Substitutions in a nanobody against a BON domain-containing protein

The target was a BON domain-containing protein from Geodermatophilus obscurus: MSEMSTDRSPELGQYEIRLEGRLHSRWAAWFDGMSLTNESDGTTVLSGPVVDQAALHGLLQKVRDAGLPLISVAQVDPPRPMCPAPSLADPSTHTGRST

The starting nanobody, numbered sequentially along its chain, was: QVQLQESGGGLVEAGGSLRLSCLGSGLFSSITLVGWFRQAPGKEREFVASINWRRGTTNYADSVKGRFTISRDNAKNTVYLQMSSLKPEDTAVYYCAGLGVYNHDVWGQGTQVTVSS

Structure prediction before any mutation:
């Protein structure tokens, strides 16, 4: 029950953005709100919550501007099936718990 | 080999303006991105602004959007940070950083910006 909630809601959920190459950890500050992990296969993973599409596009723009080849963008913990169903006709997959 | 040198720091009144410069020397053509970072006493280093060297596209931290402008002068191998409407919380050491091919990075030694009220 937080549709009108503040800006802190992670409305798009958790994301992993995988980049080719290693990025020195001191650049982590450039990706506010994301964790930076260098993987053993020589890739860099940015992971964390993304609050809206503007934030996602901002992260991708930073990746592009850094010149790092983008391997993948994945939603790791997608929101519970956000029933796109019209809330009126369909019990909306029985959202009774909002209950 | 690339080296970065910041200049333009100093003491300025709240509400004032200051322009920082980051001069690159050496094989600057290997740099893809130049950014400004800052670190206030007792705080972690934070991102301020960046500019892609070839494309000129920019990014800004939310805390400085509308007040700071990053730009470049390719002929002078220089990146500028124009700071306006300065606040005491902008007080920090400002670092210029370059990210190059294969994720090699280079950092300047920093320049102090102090905003007095």
């Amino acid at each position: 029950m937080s549709e009108m909630s503040t800006d802190r809601s992670p409305e798009l959920g958790q994301y992993e953005i995988r980049l080719e190459g290693r990025l020195h950890s001191r650049w982590a500050a450039w990706f506010d709100g994301m964790s930076l992990t260098n993987e053993s296969d020589g890739t860099t993973v940015l992971s964390g919550p993304v609050v809206d599409q503007a934030a996602l596009h901002g992260l991708l723009q930073k990746v592009r501007d850094a010149g790092l080849p983008l391997i993948s963008v994945a939603q790791v913990d997608p929101p519970r099936p956000m029933c796109p169903a019209p809330s009126l006709a369909d019990p909306s997959t029985h959202t009774g718990r909002s209950t | 080999q690339v080296q970065l040198q910041e200049s333009g720091g100093g003491l300025v009144e709240a509400g004032g303006s200051l322009r920082l410069s980051c001069l690159g020397s050496g094989l600057f053509s290997s740099i893809t991105l130049v950014g400004w970072f800052r670190q206030a006493p007792g705080k972690e280093r934070e991102f301020v602004a960046s500019i892609n060297w070839r494309r000129g596209t920019t990014n800004y931290a939310d805390s400085v959007k509308g007040r700071f402008t990053i730009s470049r002068d390719n002929a002078k191998n220089t990146v500028y940070l124009q700071m306006s409407s300065l606040k005491p919380e902008d007080t920090a050491v400002y670092y210029c950083a370059g990210l190059g091919v294969y994720n090699h990075d280079v950092w300047g030694q920093g320049t102090q910006v102090t905003v007095s009220s």

All structures and outcomes below are a model's predictions and have not been verified by experiment.

Mutant 1. Leu99Val shortened a CDR3 side chain that lay against the target's Leu23, Trp27 and Ala66. The model suggested weaker binding than for the starting design. No reliable pose emerged, and valine probably could not reach far enough into this hydrophobic patch.

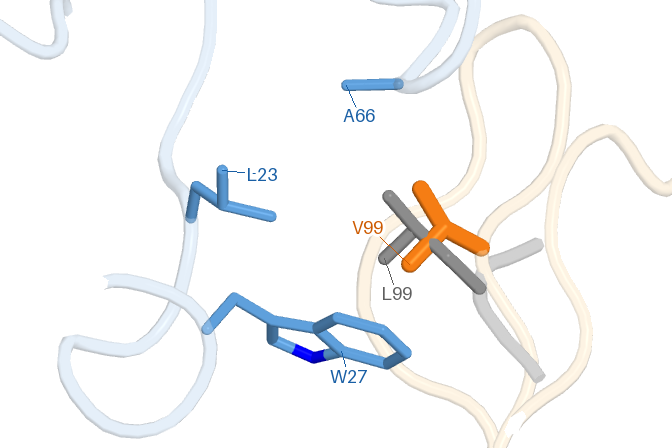
Leu99Val near target Leu23, Trp27 and Ala66, with the old side chain gray, the new one orange and target residues blue. Throughout, dashed lines are the polar contacts of just the one model drawn; the description keeps to bonds found in a majority of the models.

Mutant 2. Gly98Val/Asp105Leu changed CDR3, where Gly98 grazed the target's Trp27, and Asp105 formed a salt bridge with target Arg26 and a hydrogen bond to Trp27. The pair was flagged as probably looser than the starting design. Its pose was uncertain; leucine can make neither polar bond, and valine may have added crowding.

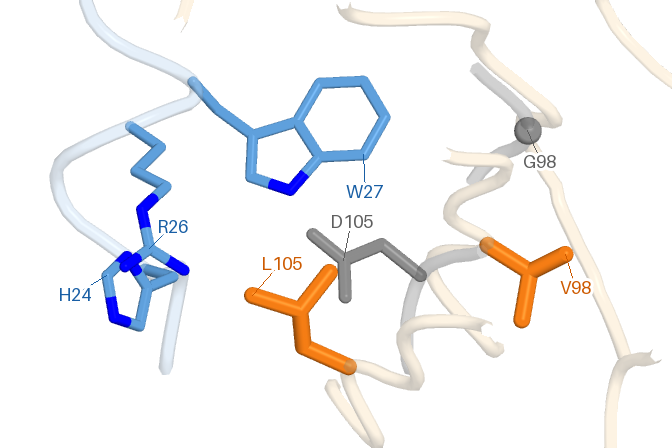
Gly98Val/Asp105Leu near target His24, Arg26 and Trp27.

Mutant 3. Asp105Val alone replaced the aspartate that bonded to target Arg26 and Trp27. In the model it behaved as a poorer binder, with no dependable pose. Losing the carboxylate thus seemed costly even with Gly98 intact.

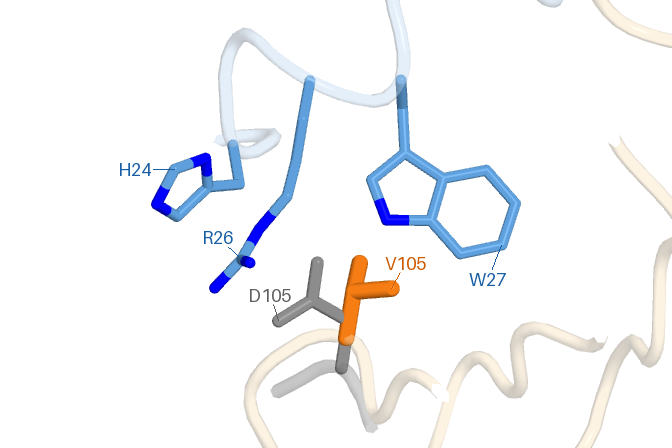
Asp105Val, overlaid on the earlier pose, near target His24, Arg26 and Trp27.

Mutant 4. Thr32Ser/Leu33Arg altered CDR1. Thr32 hydrogen-bonded to the backbone of target Ala66, while Leu33 rested on target Trp27, Trp30, Asp65 and Ala66. Predicted affinity fell, and the binder could not be placed confidently. Serine keeps a hydroxyl, so a charge among the tryptophans was the likelier, though unproven, cause.

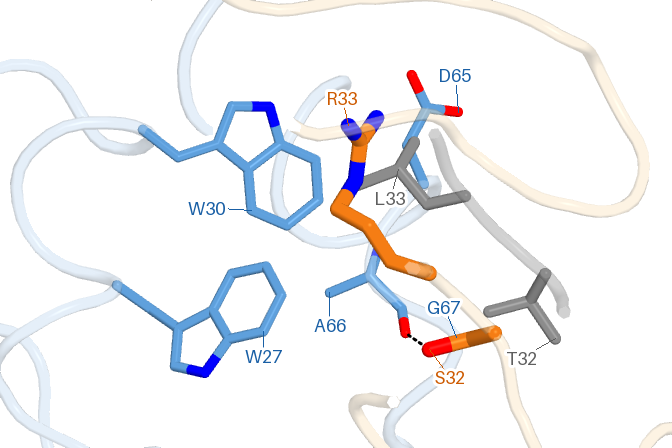
Thr32Ser/Leu33Arg near target Trp27, Trp30, Asp65 and Ala66.

Mutant 5. Arg55Glu/Thr57Asn/Ala97Asn replaced an arginine close to the target's like-charged Arg64, a threonine hydrogen-bonded to target Asp65, and an alanine against target Trp27. The combination was expected to bind more loosely. No clear pose was found, but Glu55 may have traded repulsion from Arg64 for repulsion from Asp65.

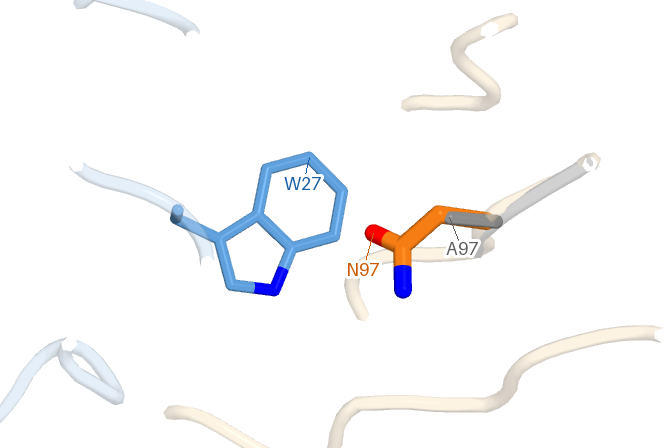
Ala97Asn, overlaid on the earlier pose, near target Trp27.

Mutant 6. Asn103Gly removed a CDR3 side chain that leaned on target Arg22. It behaved as an improved binder in the model and became the best design so far. Gly103 only brushed target Arg22, Leu23 and Leu68, but contacts shifted elsewhere: binder Thr32 now packed against target Ala66, Phe37 reached target Arg26, and Phe47 moved from target Trp30 to Ala29, while Asn59 left target Lys62. Glycine's flexibility may have let the binder settle better.

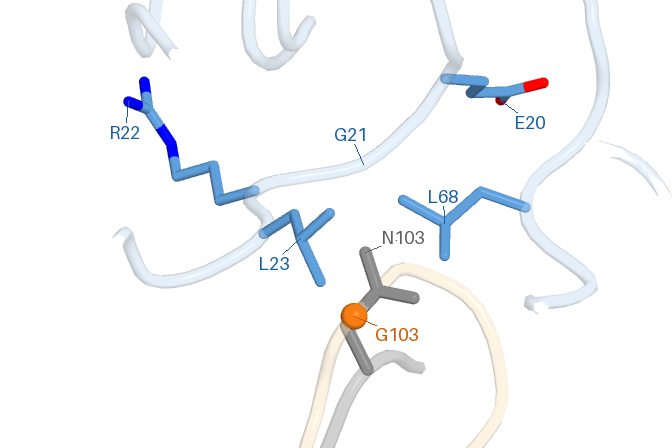
Asn103Gly near target Arg22, Leu23 and Leu68.

Mutant 7. Ile51Ser/Asn52Asp/Thr57Val reworked CDR2. Ile51 had no lasting contact, Asn52 hydrogen-bonded to the backbone of target Asp65, and Thr57 now only skimmed target Trp30 and Asp65. Binding was predicted to be weaker than for the best design so far. All three new residues touched Trp30, but the hydrogen bond vanished and Asp52 sat near Asp65, probably repelling it. Binder Tyr102 also lost contact with target Glu20 and Pro69.

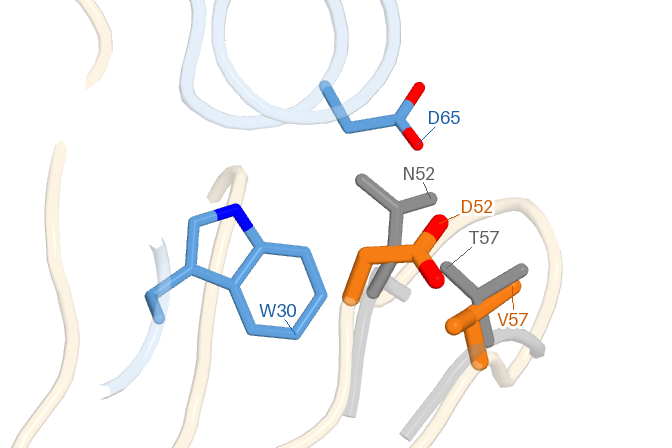
Asn52Asp/Thr57Val near target Trp30 and Asp65.

Mutant 8. Gly98Asp/Leu99Ile/Asp105Leu changed the glycine beside target Trp27, the leucine on the hydrophobic patch and the aspartate paired with target Arg26. The model flagged it as probably much looser, without a trustworthy pose. Losing Asp105 and putting a β-branched residue at 99 echoed earlier setbacks, though their shares could not be separated.

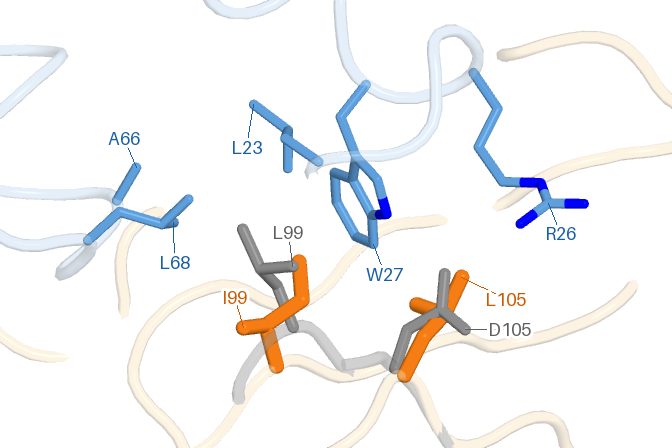
Leu99Ile/Asp105Leu, overlaid on the earlier pose, near target Leu23, Arg26, Trp27 and Ala66.

Mutant 9. Arg55Thr/Val101Arg replaced Arg55, which by now lay against target Arg64 and formed a salt bridge with target Asp65, and Val101, which had no steady partner. This variant was computed to be a poorer binder. Neither new residue engaged the target consistently, and binder Asn52 stopped packing against Asp65. CDR2 had apparently given up part of its hold without compensation.

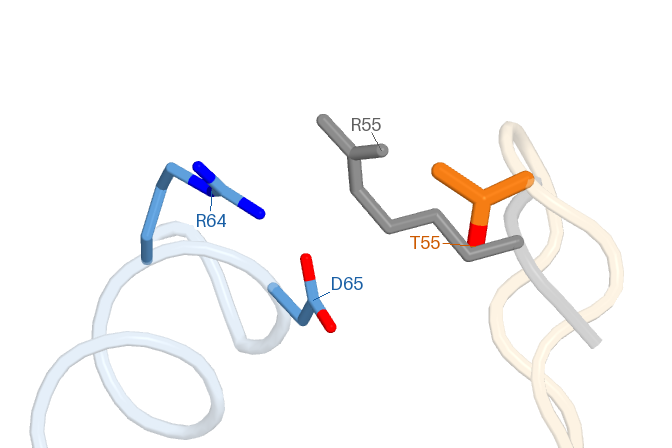
Arg55Thr near target Arg64 and Asp65.

Mutant 10. Asn52Ser/Arg55Thr changed the asparagine bonded to the backbone of target Asp65 and the arginine beside target Arg64 and Asp65. Predicted affinity rose greatly, making this the best design so far. Ser52 nestled against target Trp30 and Asp65, Thr55 hydrogen-bonded to Asp65, and binder Thr57 gained packing on Trp30. Since Thr55 found no partner in mutant 9, the smaller serine may have let it approach, so the two perhaps worked together.

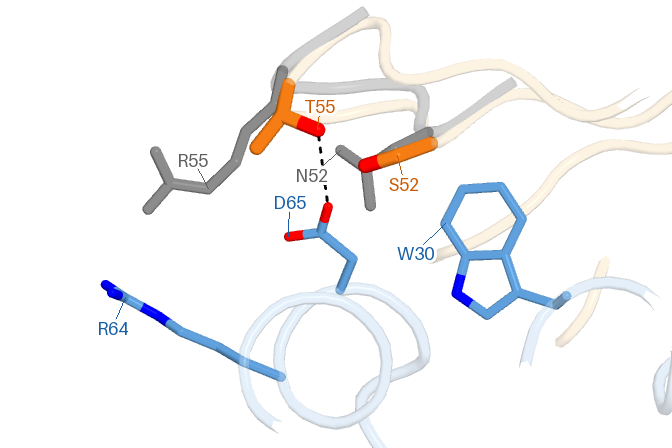
Asn52Ser/Arg55Thr near target Trp30, Arg64 and Asp65.

Mutant 11. Leu33Tyr/Gly35Leu enlarged two CDR1 residues: Leu33, on target Trp27, Trp30 and Ala66, and Gly35, just touching Trp27. The pair was expected to bind far more loosely. No convincing pose remained, plausibly because the tryptophans left little room for extra bulk.

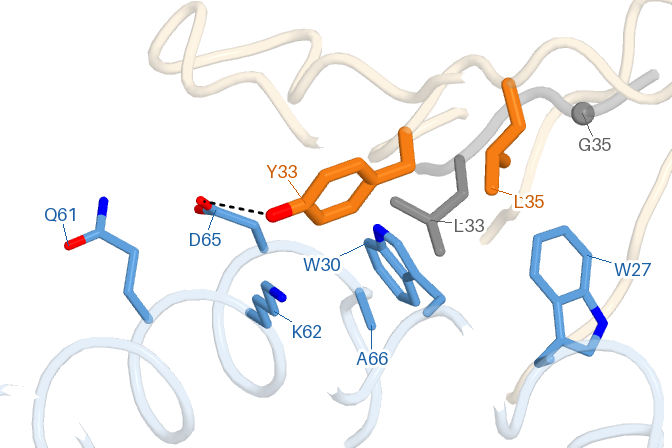
Leu33Tyr/Gly35Leu near target Trp27, Trp30, Asp65 and Ala66.

Mutant 12. Ser52Thr/Tyr102Leu altered the serine against target Trp30 and Asp65, and a CDR3 tyrosine that grazed target Gly21 and Arg22. In the model it behaved as a severely compromised binder. Leu102 packed against target Glu20 and Gly21 and made a backbone-to-backbone hydrogen bond with Arg22. Thr52 kept serine's contacts, but binder Thr55 lost its hold on Asp65, suggesting that the added methyl group disturbed CDR2.

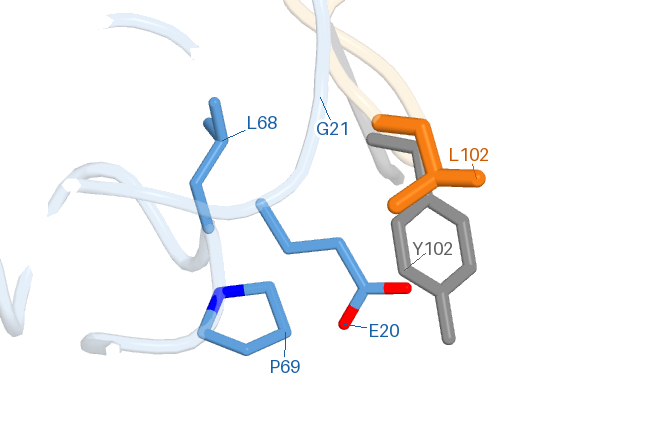
Tyr102Leu near target Glu20, Gly21, Leu68 and Pro69.

Mutant 13. Ser52His/Asp105Tyr put rings in place of the serine by target Trp30 and Asp65 and the aspartate bonded to target Arg26 and Trp27. Predicted binding was much weaker, and the pose was unresolved. Tyrosine cannot form the salt bridge, and histidine may have been too large for position 52.

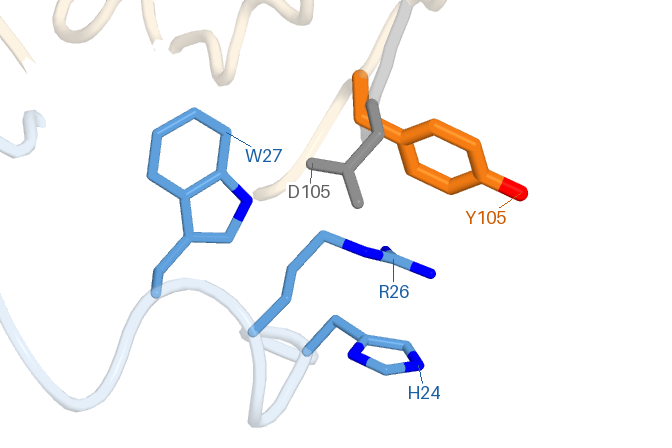
Asp105Tyr, overlaid on the earlier pose, near target His24, Arg26 and Trp27.

Mutant 14. Gly35Tyr/Ile51Phe/Asp105Tyr replaced residues that lightly touched target Trp27 and Trp30, respectively, along with the partner of target Arg26. The model flagged it as probably far looser and gave no reliable pose. Crowding may have compounded the loss of Asp105.

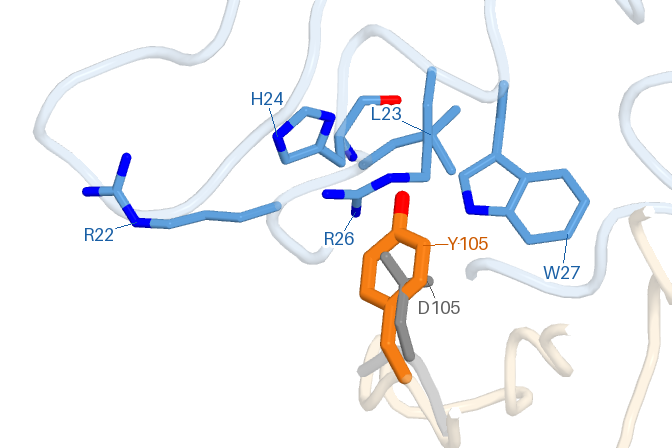
Asp105Tyr, overlaid on the earlier pose, near target His24, Arg26 and Trp27.

Mutant 15. Thr57Arg/Val101Arg/Tyr102Met changed the threonine on target Trp30, the valine without a steady partner and the tyrosine skimming target Gly21 and Arg22. It was computed to be an improved binder and became the best design so far. Arg57 lay along target Trp30 and Lys62, hydrogen-bonded to Gln61 and formed a salt bridge with Asp65. Met102 made the same contacts as Leu102 had, while Arg101 made no lasting ones. Arginine's reach and charge at 57 offered a plausible explanation, but no substitution was tested alone.

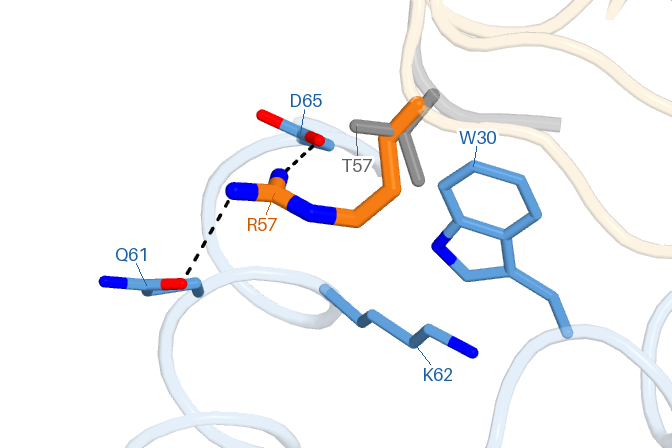
Thr57Arg near target Trp30, Gln61, Lys62 and Asp65.

Mutant 16. Leu33Arg/Thr58Lys/Leu99Phe replaced both leucines flanking target Trp27 and Ala66, plus a threonine at the edge of target Trp30. Predicted affinity dropped sharply, and the binder could not be placed with confidence. Added charge and bulk probably fitted the hydrophobic patch poorly.

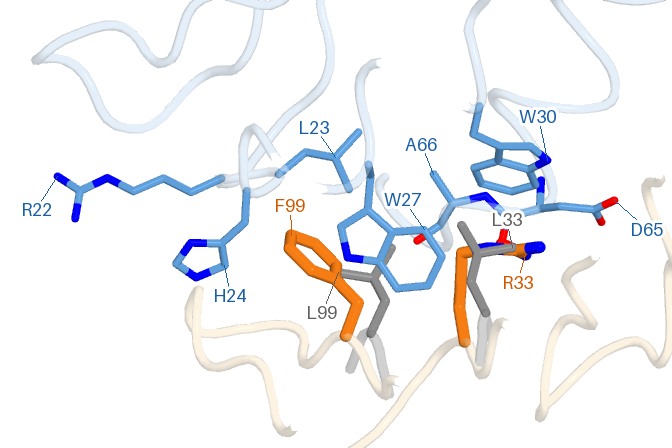
Leu33Arg/Leu99Phe near target Leu23, Trp27, Trp30 and Ala66.

The best design overall was mutant 15, carrying Asn52Ser/Arg55Thr/Thr57Arg/Val101Arg/Tyr102Met/Asn103Gly. It had a confidently modelled interface and was predicted to bind far better than the starting design: QVQLQESGGGLVEAGGSLRLSCLGSGLFSSITLVGWFRQAPGKEREFVASISWRTGRTNYADSVKGRFTISRDNAKNTVYLQMSSLKPEDTAVYYCAGLGRMGHDVWGQGTQVTVSS

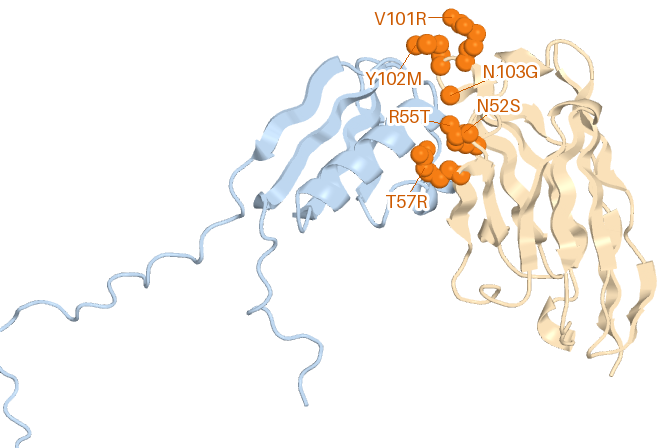
The final complex, with the target pale blue, the binder pale orange and side chains that differ from the start as orange spheres.

The predictions favored a binder that covered the target's helical Trp27, Trp30 and Ala66 with Leu33 and Leu99, supported by framework Phe37 and Phe47 at target Trp27 and Ala29. They also favored Asp105, bonded to target Arg26 and Trp27. Every mutant that replaced Leu33, Leu99 or Asp105 fared worse, although only Leu99Val and Asp105Val were tested singly.

Around target Asp65, the model preferred hydrogen-bond donors and positive charge: a small serine at binder position 52, threonine at 55 and arginine at 57, with Arg54 adding a salt bridge. Beside the target's Glu20–Leu23 stretch, it favored glycine at binder position 103 and accommodated methionine at 102. The predictions argued against acidic side chains near Asp65, added bulk at binder positions 35, 52 and 98, and charged or aromatic replacements for the two leucines, though these cautions came from combined substitutions.